Tuning an antibody Fv against YoeB

The target is the bacterial endoribonuclease YoeB: MRKLSFHTEGRDDLMWWVEHDRRIAKKIRKLMEGALRDPFGGSGKPEPLKHRGPNRWSRRITGEHRPAYAVADEEITVVSARGHY

The starting Fv, with each chain numbered sequentially: VH: QVQLVQSGAEVKKPGASVKVSCKAFGYTFLNYGMHWVRQAPGQGLEWVGWINIKSGKTNYAQKFQGRVTMTRDTSISTAYMELSRLRSDDTAVYYCARFPYSPGENDIWGQGTMVTVSS VL: DIQMTQSPSSVSASVGDRVTIACRASESIGKNLNWYQQRPGKAPQLLIYAARYLQSGVPSRFSGSGSGTDFTLTINSLQPEDFATYYCQQQYRFPRTFGGGTKLEIK

Predicted complex (target, then binder):
Amino acid sequence: MRKLSFHTEGRDDLMWWVEHDRRIAKKIRKLMEGALRDPFGGSGKPEPLKHRGPNRWSRRITGEHRPAYAVADEEITVVSARGHY
Amino acid sequence: QVQLVQSGAEVKKPGASVKVSCKAFGYTFLNYGMHWVRQAPGQGLEWVGWINIKSGKTNYAQKFQGRVTMTRDTSISTAYMELSRLRSDDTAVYYCARFPYSPGENDIWGQGTMVTVSS
Amino acid sequence: DIQMTQSPSSVSASVGDRVTIACRASESIGKNLNWYQQRPGKAPQLLIYAARYLQSGVPSRFSGSGSGTDFTLTINSLQPEDFATYYCQQQYRFPRTFGGGTKLEIK
Repeated sequence: MRKLSFHTEGRDDLMWWVEHDRRIAKKIRKLMEGALRDPFGGSGKPEPLKHRGPNRWSRRITGEHRPAYAVADEEITVVSARGHY
Repeated sequence: QVQLVQSGAEVKKPGASVKVSCKAFGYTFLNYGMHWVRQAPGQGLEWVGWINIKSGKTNYAQKFQGRVTMTRDTSISTAYMELSRLRSDDTAVYYCARFPYSPGENDIWGQGTMVTVSS
Repeated sequence: DIQMTQSPSSVSASVGDRVTIACRASESIGKNLNWYQQRPGKAPQLLIYAARYLQSGVPSRFSGSGSGTDFTLTINSLQPEDFATYYCQQQYRFPRTFGGGTKLEIK
């Protein structure tokens, strides 16, 4: 199974939610746990981001915010967790 | 153009070792892992192992554990697979491959290296 | 290790036929399943990514479906260039594993 990692921006975004809306931070954790099991399916309507860099995917958390993550052979990296792609 | 170029065919005797090279062109070598897959004549695909090009970390299929070593030299964008204590059932075409992480990426395969093990 | 079981091992079909190839994982893998096509003497080539995404340049007569343990590849209206061997492959965890392959032959 893949491991979960955070790019600096993704980590900072998650910490921002911890400080400003802990319910959203918990939703991000649940979505990322789901992405670890199945980065291509499950909750949040995962979809590939063809124009935002290689191996980028997003999941919906709110209409305004779609966390982005990169899929690799052994890990998933949270790239951002605020804003919309 | 993106490609993987492998070393040439090898003929070995049982008990010997073989080291196959795989040179990458046209992409950022450090950003992807490298997989090794073999195919015996008339047989299906068999995953041998993988190397994280950035870290050097490896994972091998159980049947090759203890006999296979995967390495890379990032200064020349080249991955290697060495298989030791060869036996006749190691006769196969050995491919290196970069697997995609999204549907927008192509898979890239080397041309294959035939390794023949015979007495 | 996750075992991938393909069926049938071979199929004989005519141009214009519809063919369905099955792949079953020994445990749930979500949509972590790829389909490869291999023509004789060539390296494999990715056909379908993550159970259902057709790769660029792959004709729409190909489709993939499934999630969890049961997956299918469907080829509608077979063409001469479709006669090849097809492999499923799981990318859920290490070690990666392939199905045994399905050889599609001209009747």

Every structure, gain, loss and tie described here is computed rather than measured.

Q: Do VH K57N and VL N32S together raise predicted affinity?

A: Yes, it improves, and this candidate becomes the parent. VH K57N gives up a salt bridge to target E74 but removes a positive charge near target K3. VL S32 still packs against target F40, without the old hydrogen bond to target R2. Relief of repulsion may outweigh these losses, though neither change is tested alone.

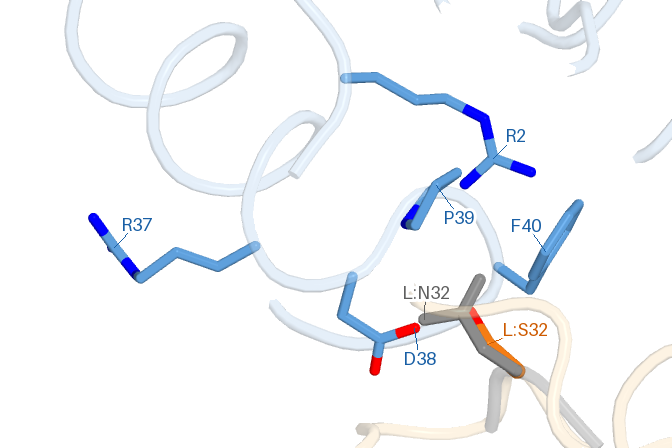
VL N32S near target R2 and F40, with the old side chain gray, the new one orange and target residues blue. Only one of the repeated predictions is pictured each time, with dashes for its possible hydrogen bonds; the text counts only contacts that most of the models share.

Q: Do VH G33R and VL K31F strengthen the modelled hold on YoeB?

A: No, it gets far weaker, and no reliable pose emerges. In the parent, VH G33 grazes target D73, while VL K31 makes a backbone hydrogen bond to target D38 and rests on target F40. Arginine may not fit where glycine sits, but either change could be responsible.

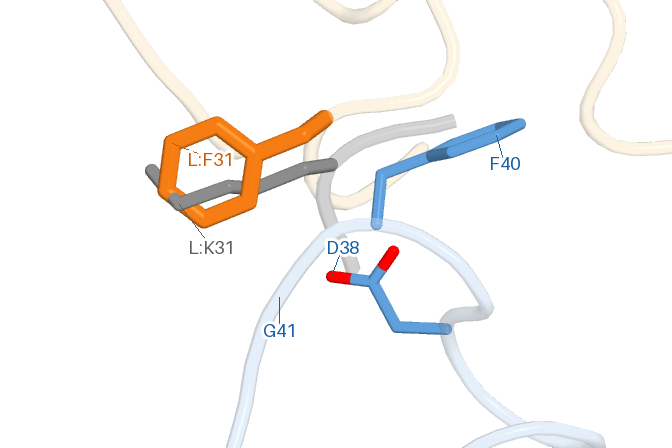
VL K31F beside target D38, F40 and G41.

Q: Does the candidate with VH N52D and VL S32N outperform the parent?

A: No, it is predicted to underperform. VL N32 regains its hydrogen bond to target R2, but VH D52 loses the one to target E74, and VH P103 leaves target P48. Placing an acid near a glutamate is the likelier cost.

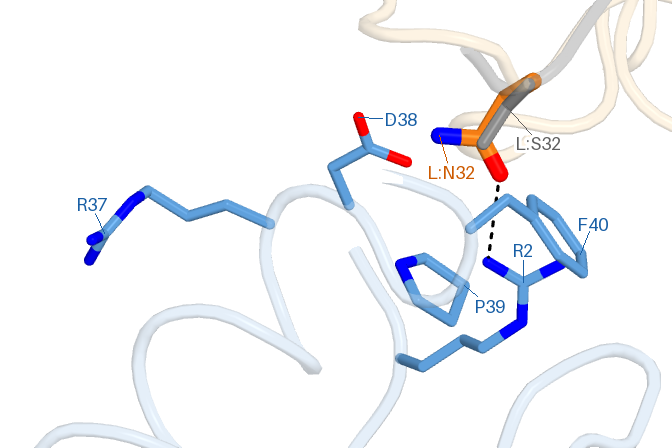
VL S32N beside target R2, D38 and F40.

Q: Can VH N57R with VH Y101I out-bind the parent?

A: No, predicted binding falls far short, with no dependable placement. VH N57 only brushes target E74, but VH Y101 lies against target N55, V71, A72 and D73 and hydrogen-bonds to that aspartate. Isoleucine offers neither ring nor hydroxyl, which may explain the loss.

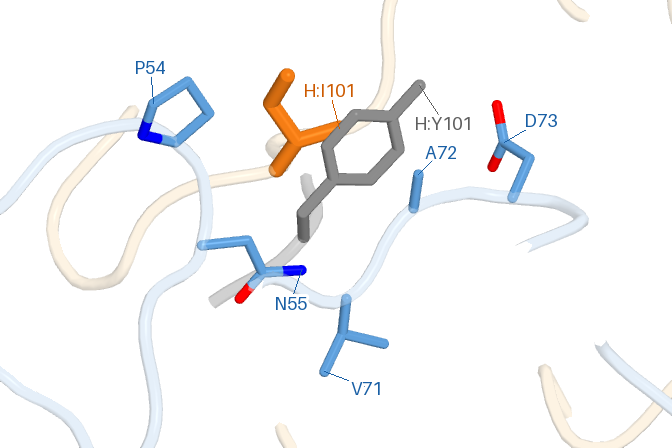
VH Y101I among target N55, V71, A72 and D73.

Q: Are VL Y49K and VL F94L a gain-of-affinity pair?

A: No, computed affinity drops sharply and the pose becomes uncertain. The framework residue VL Y49 leans on target F40 in the parent, whereas VL F94 hardly reaches target D73 and E74. Trading an aromatic ring for a charge beside target F40 is a plausible cause.

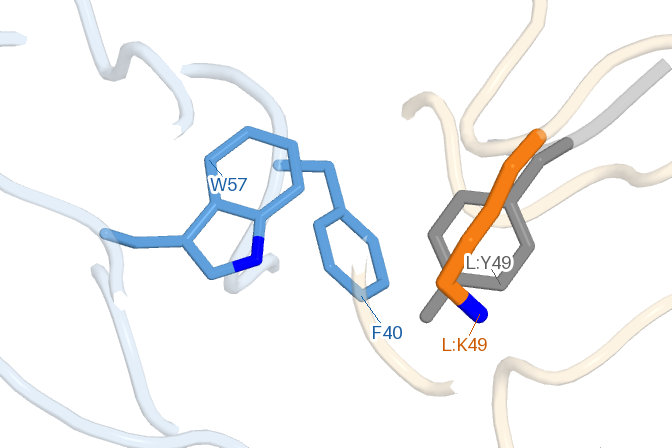
VL Y49K beside target F40 and W57.

Q: Do VH E105F and VL K31N tighten the grip on the target?

A: No, predicted binding stays roughly level, so neither is kept. VH F105 packs against target P54, which the glutamate only skims. VL N31 adds a side-chain hydrogen bond to target D38 but loses the lysine's packing on target F40. VH S102 also engages target N55, yet the new contacts bring no net gain.

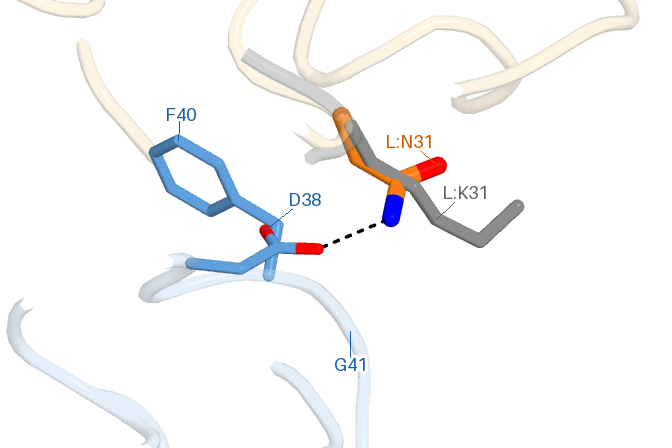
VL K31N beside target D38, F40 and G41.

Q: Does the candidate with VH Y101H and VH P103I outperform the parent?

A: No, its modelled binding is weaker. VH I103 touches target P48 and W57 just as proline does. VH H101 keeps target N55 and A72 but lets go of target V71 and D73, which points to the shorter ring as the problem.

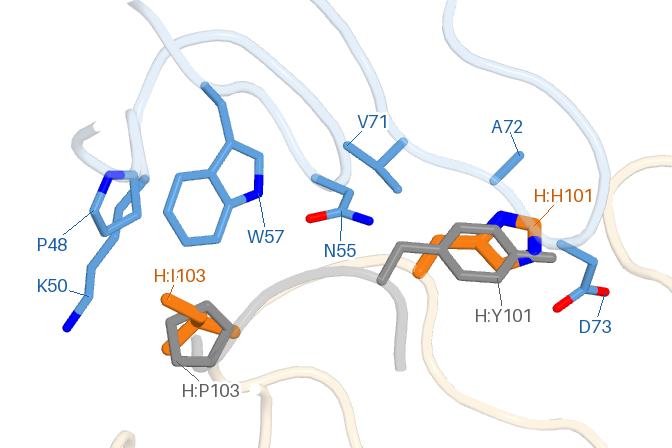
VH Y101H and VH P103I with target P48, N55, W57, V71 and D73.

Q: Can VH Y101E with VL R93F out-bind the parent?

A: No, it falls far behind in the prediction and finds no convincing pose. VL R93 scarcely meets target M1, so suspicion falls on VH E101, which would put a negative charge where tyrosine bonds to target D73.

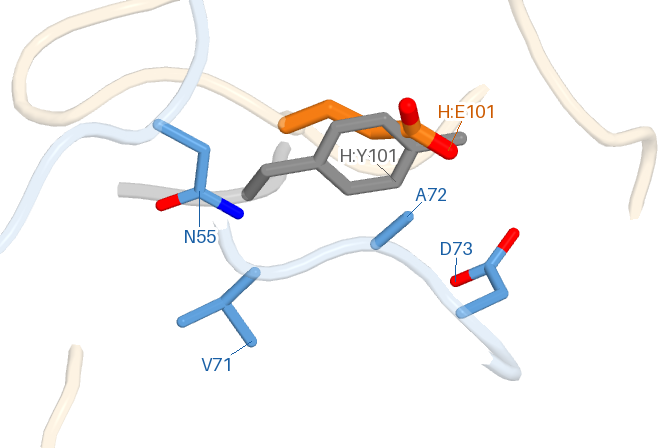
VH Y101E among target N55, V71, A72 and D73.

Q: Do VH P103M and VL Q91E bring a gain in affinity?

A: No, expected affinity falls. VL E91 adds a salt bridge to target R2, and VH M103 trades target W57 for target K50. Meanwhile VH Y101 shifts, losing its packing on target N55 and V71 and its hydrogen bond to target D73. That disturbance may cost more than the salt bridge returns.

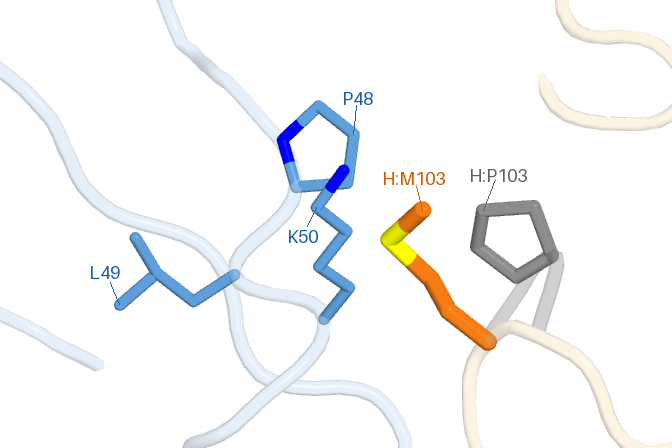
VH P103M near target P48, L49 and K50, with the old binder laid onto the new pose.

Q: Do VH Y101F and VL S32K strengthen the hold on YoeB?

A: No, predicted binding is much weaker, with no trustworthy pose. Phenylalanine lacks the hydroxyl that VH Y101 offers target D73. Lysine replaces a small residue against target F40 and would bring positive charge near target R2. Either could do the damage.

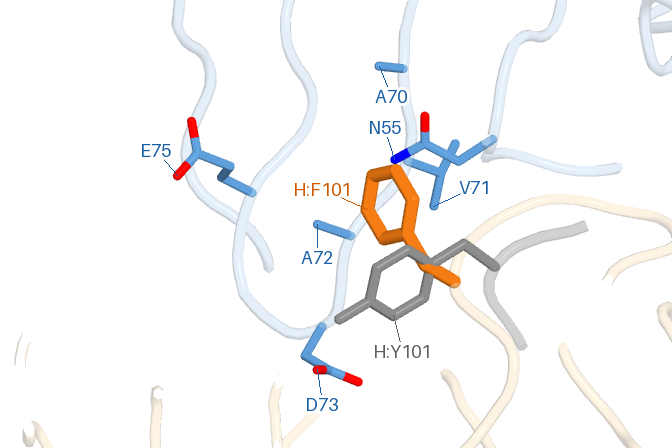
VH Y101F near target N55, V71 and D73, with the candidate laid onto the parent's pose.

Q: Does the candidate with VL K31W and VL S32R outperform the parent?

A: No, it is predicted to do far worse and cannot be placed with confidence. Both parent residues sit against target F40, and VL K31 bonds through the backbone to target D38. The larger side chains may crowd this loop, and arginine may repel target R2.

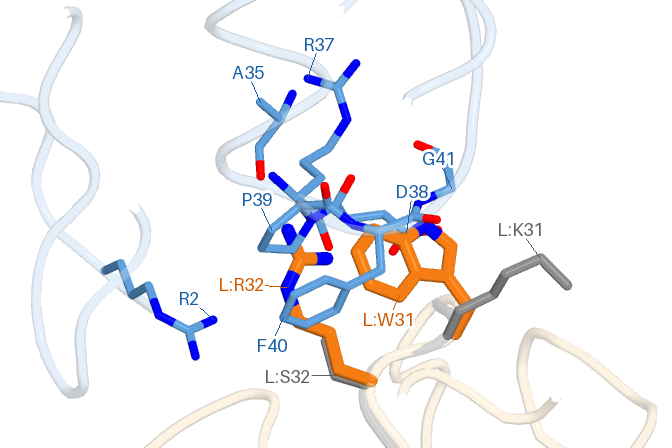
VL K31W and VL S32R near target R2, D38 and F40, with the candidate laid onto the parent's pose.

Q: Can VH N57R with VL K31A out-bind the parent?

A: No, the prediction is about a tie, and the parent stays. VH R57 turns a faint touch on target E74 into a salt bridge, without evident benefit. VL A31 keeps the backbone bond to target D38 and the packing on target F40, suggesting that the lysine side chain is dispensable.

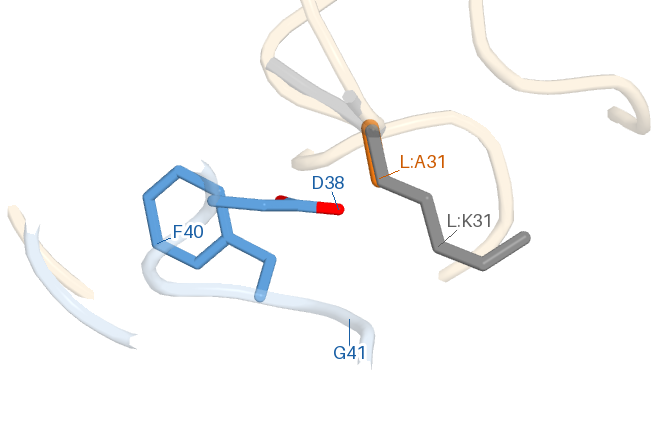
VL K31A beside target D38, F40 and G41.

Q: Are VH S102G and VL S32N a gain-of-affinity pair?

A: Yes, predicted affinity improves greatly, and this becomes the parent. Where serine only grazes the target, VH G102 makes a backbone hydrogen bond to target N55. Its neighbour VH Y101 gains backbone bonds to target N55 and W57 and reaches target F40, which VL Y49 and VL Q91 release. VH P103 leaves target W57, and VL N32 bonds to target D38.

Glycine's flexibility probably lets CDR-H3 settle closer. VL S32N also appears in an earlier losing pair, so glycine is the likelier contributor, though it is not isolated.

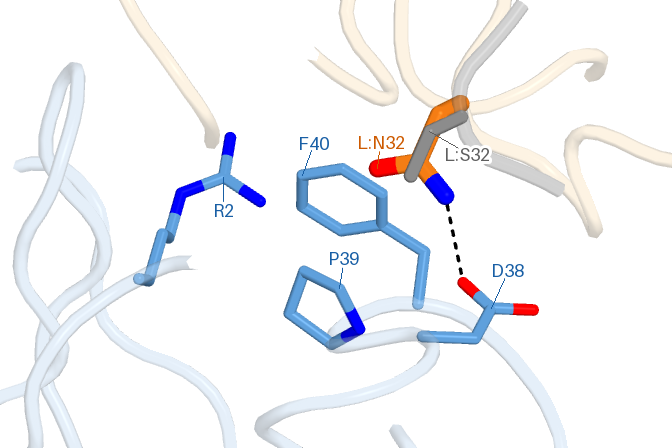
VL S32N beside target R2, D38, P39 and F40.

Q: Do VH H35R and VH P100L strengthen the grip on the target?

A: No, modelled binding weakens severely, leaving the pose unresolved. VH H35 packs against target D73 and hydrogen-bonds to it, while VH P100 hardly meets target N55. Arginine has a complementary charge but may be too long for this enclosed spot, and leucine could also reshape the loop.

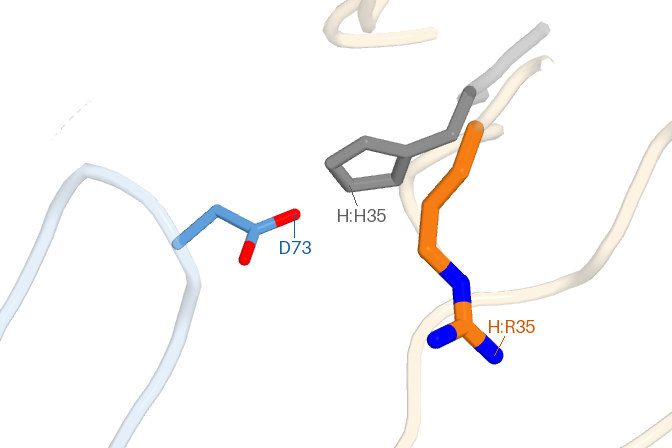
VH H35R beside target D73.

Q: Does the candidate with VH Y101N and VL Y49F outperform the parent?

A: No, its computed binding is far poorer. VH N101 still bonds to target D73 but loses the packing on target F40, N55 and D73, and the backbone bonds from VH 101 and 102 to target N55 disappear. VL F49 contacts target F40 instead of target W57. A hydrogen bond alone seems unable to replace the tyrosine at VH 101.

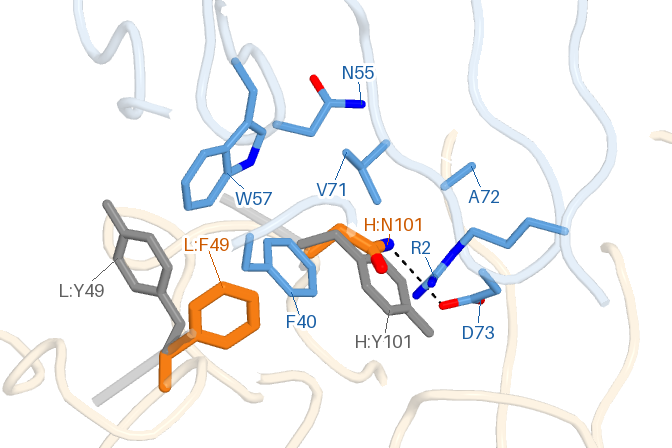
VH Y101N and VL Y49F with target F40, N55, W57 and D73.

Q: Can VH P100G with VL K31N out-bind the parent?

A: Yes, it is predicted to, and both changes are kept. VL N31 adds a side-chain hydrogen bond to target D38, this time retaining target F40, and VL N32 bonds to target R2. VH G100 has as little contact as the proline, but VH N106 takes over from VH P103 at target N55, hinting at a loop rearrangement. Since VL K31N is also part of an earlier tie, any benefit from it may depend on context.

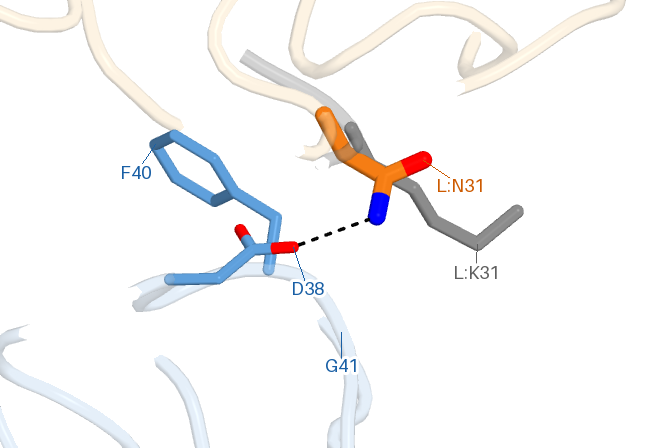
VL K31N beside target D38, F40 and G41.

The best design overall carries VH K57N, VH P100G, VH S102G and VL K31N, with VL 32 back at asparagine. It has a confidently modelled interface and is predicted to bind far better than the start: VH: QVQLVQSGAEVKKPGASVKVSCKAFGYTFLNYGMHWVRQAPGQGLEWVGWINIKSGNTNYAQKFQGRVTMTRDTSISTAYMELSRLRSDDTAVYYCARFGYGPGENDIWGQGTMVTVSS VL: DIQMTQSPSSVSASVGDRVTIACRASESIGNNLNWYQQRPGKAPQLLIYAARYLQSGVPSRFSGSGSGTDFTLTINSLQPEDFATYYCQQQYRFPRTFGGGTKLEIK

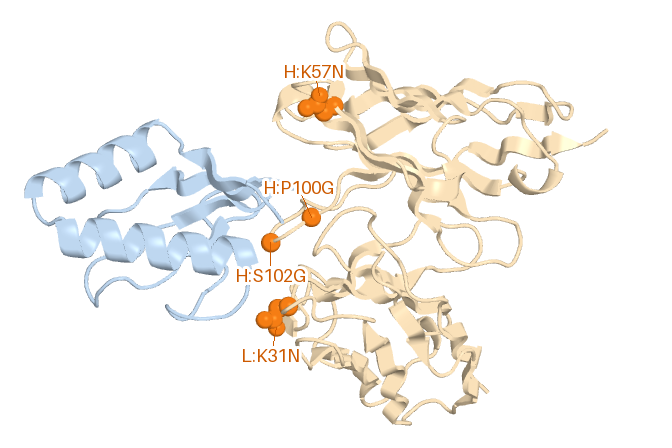
The whole final complex, with the target pale blue, the binder pale orange and side chains that differ from the start as orange spheres.

The predictions favor an interface built around VH Y101, whose ring spans target F40, N55, V71 and A72 while its hydroxyl meets target D73. Every candidate replacing it does worse, although each also carries another change. VH H35 and VH W50 supply further hydrogen bonds to target D73, and neutral VH N52 serves target E74. Glycines at VH 100 and 102 appear to help CDR-H3 fit against target N55, with VH P103 resting on target P48.

On the VL side, the predictions favor modest polar residues at 31 and 32, facing target R2, D38 and F40, and the best design keeps tyrosines at VL 49 and 53 against target W57. They argue against bulky replacements at VH 33 and 35 or VL 31 and 32, acids at VH 52 or 101, and positive charge at VL 32. Candidates that add a salt bridge show no predicted gain, so close fit appears to matter more here than extra charge pairing.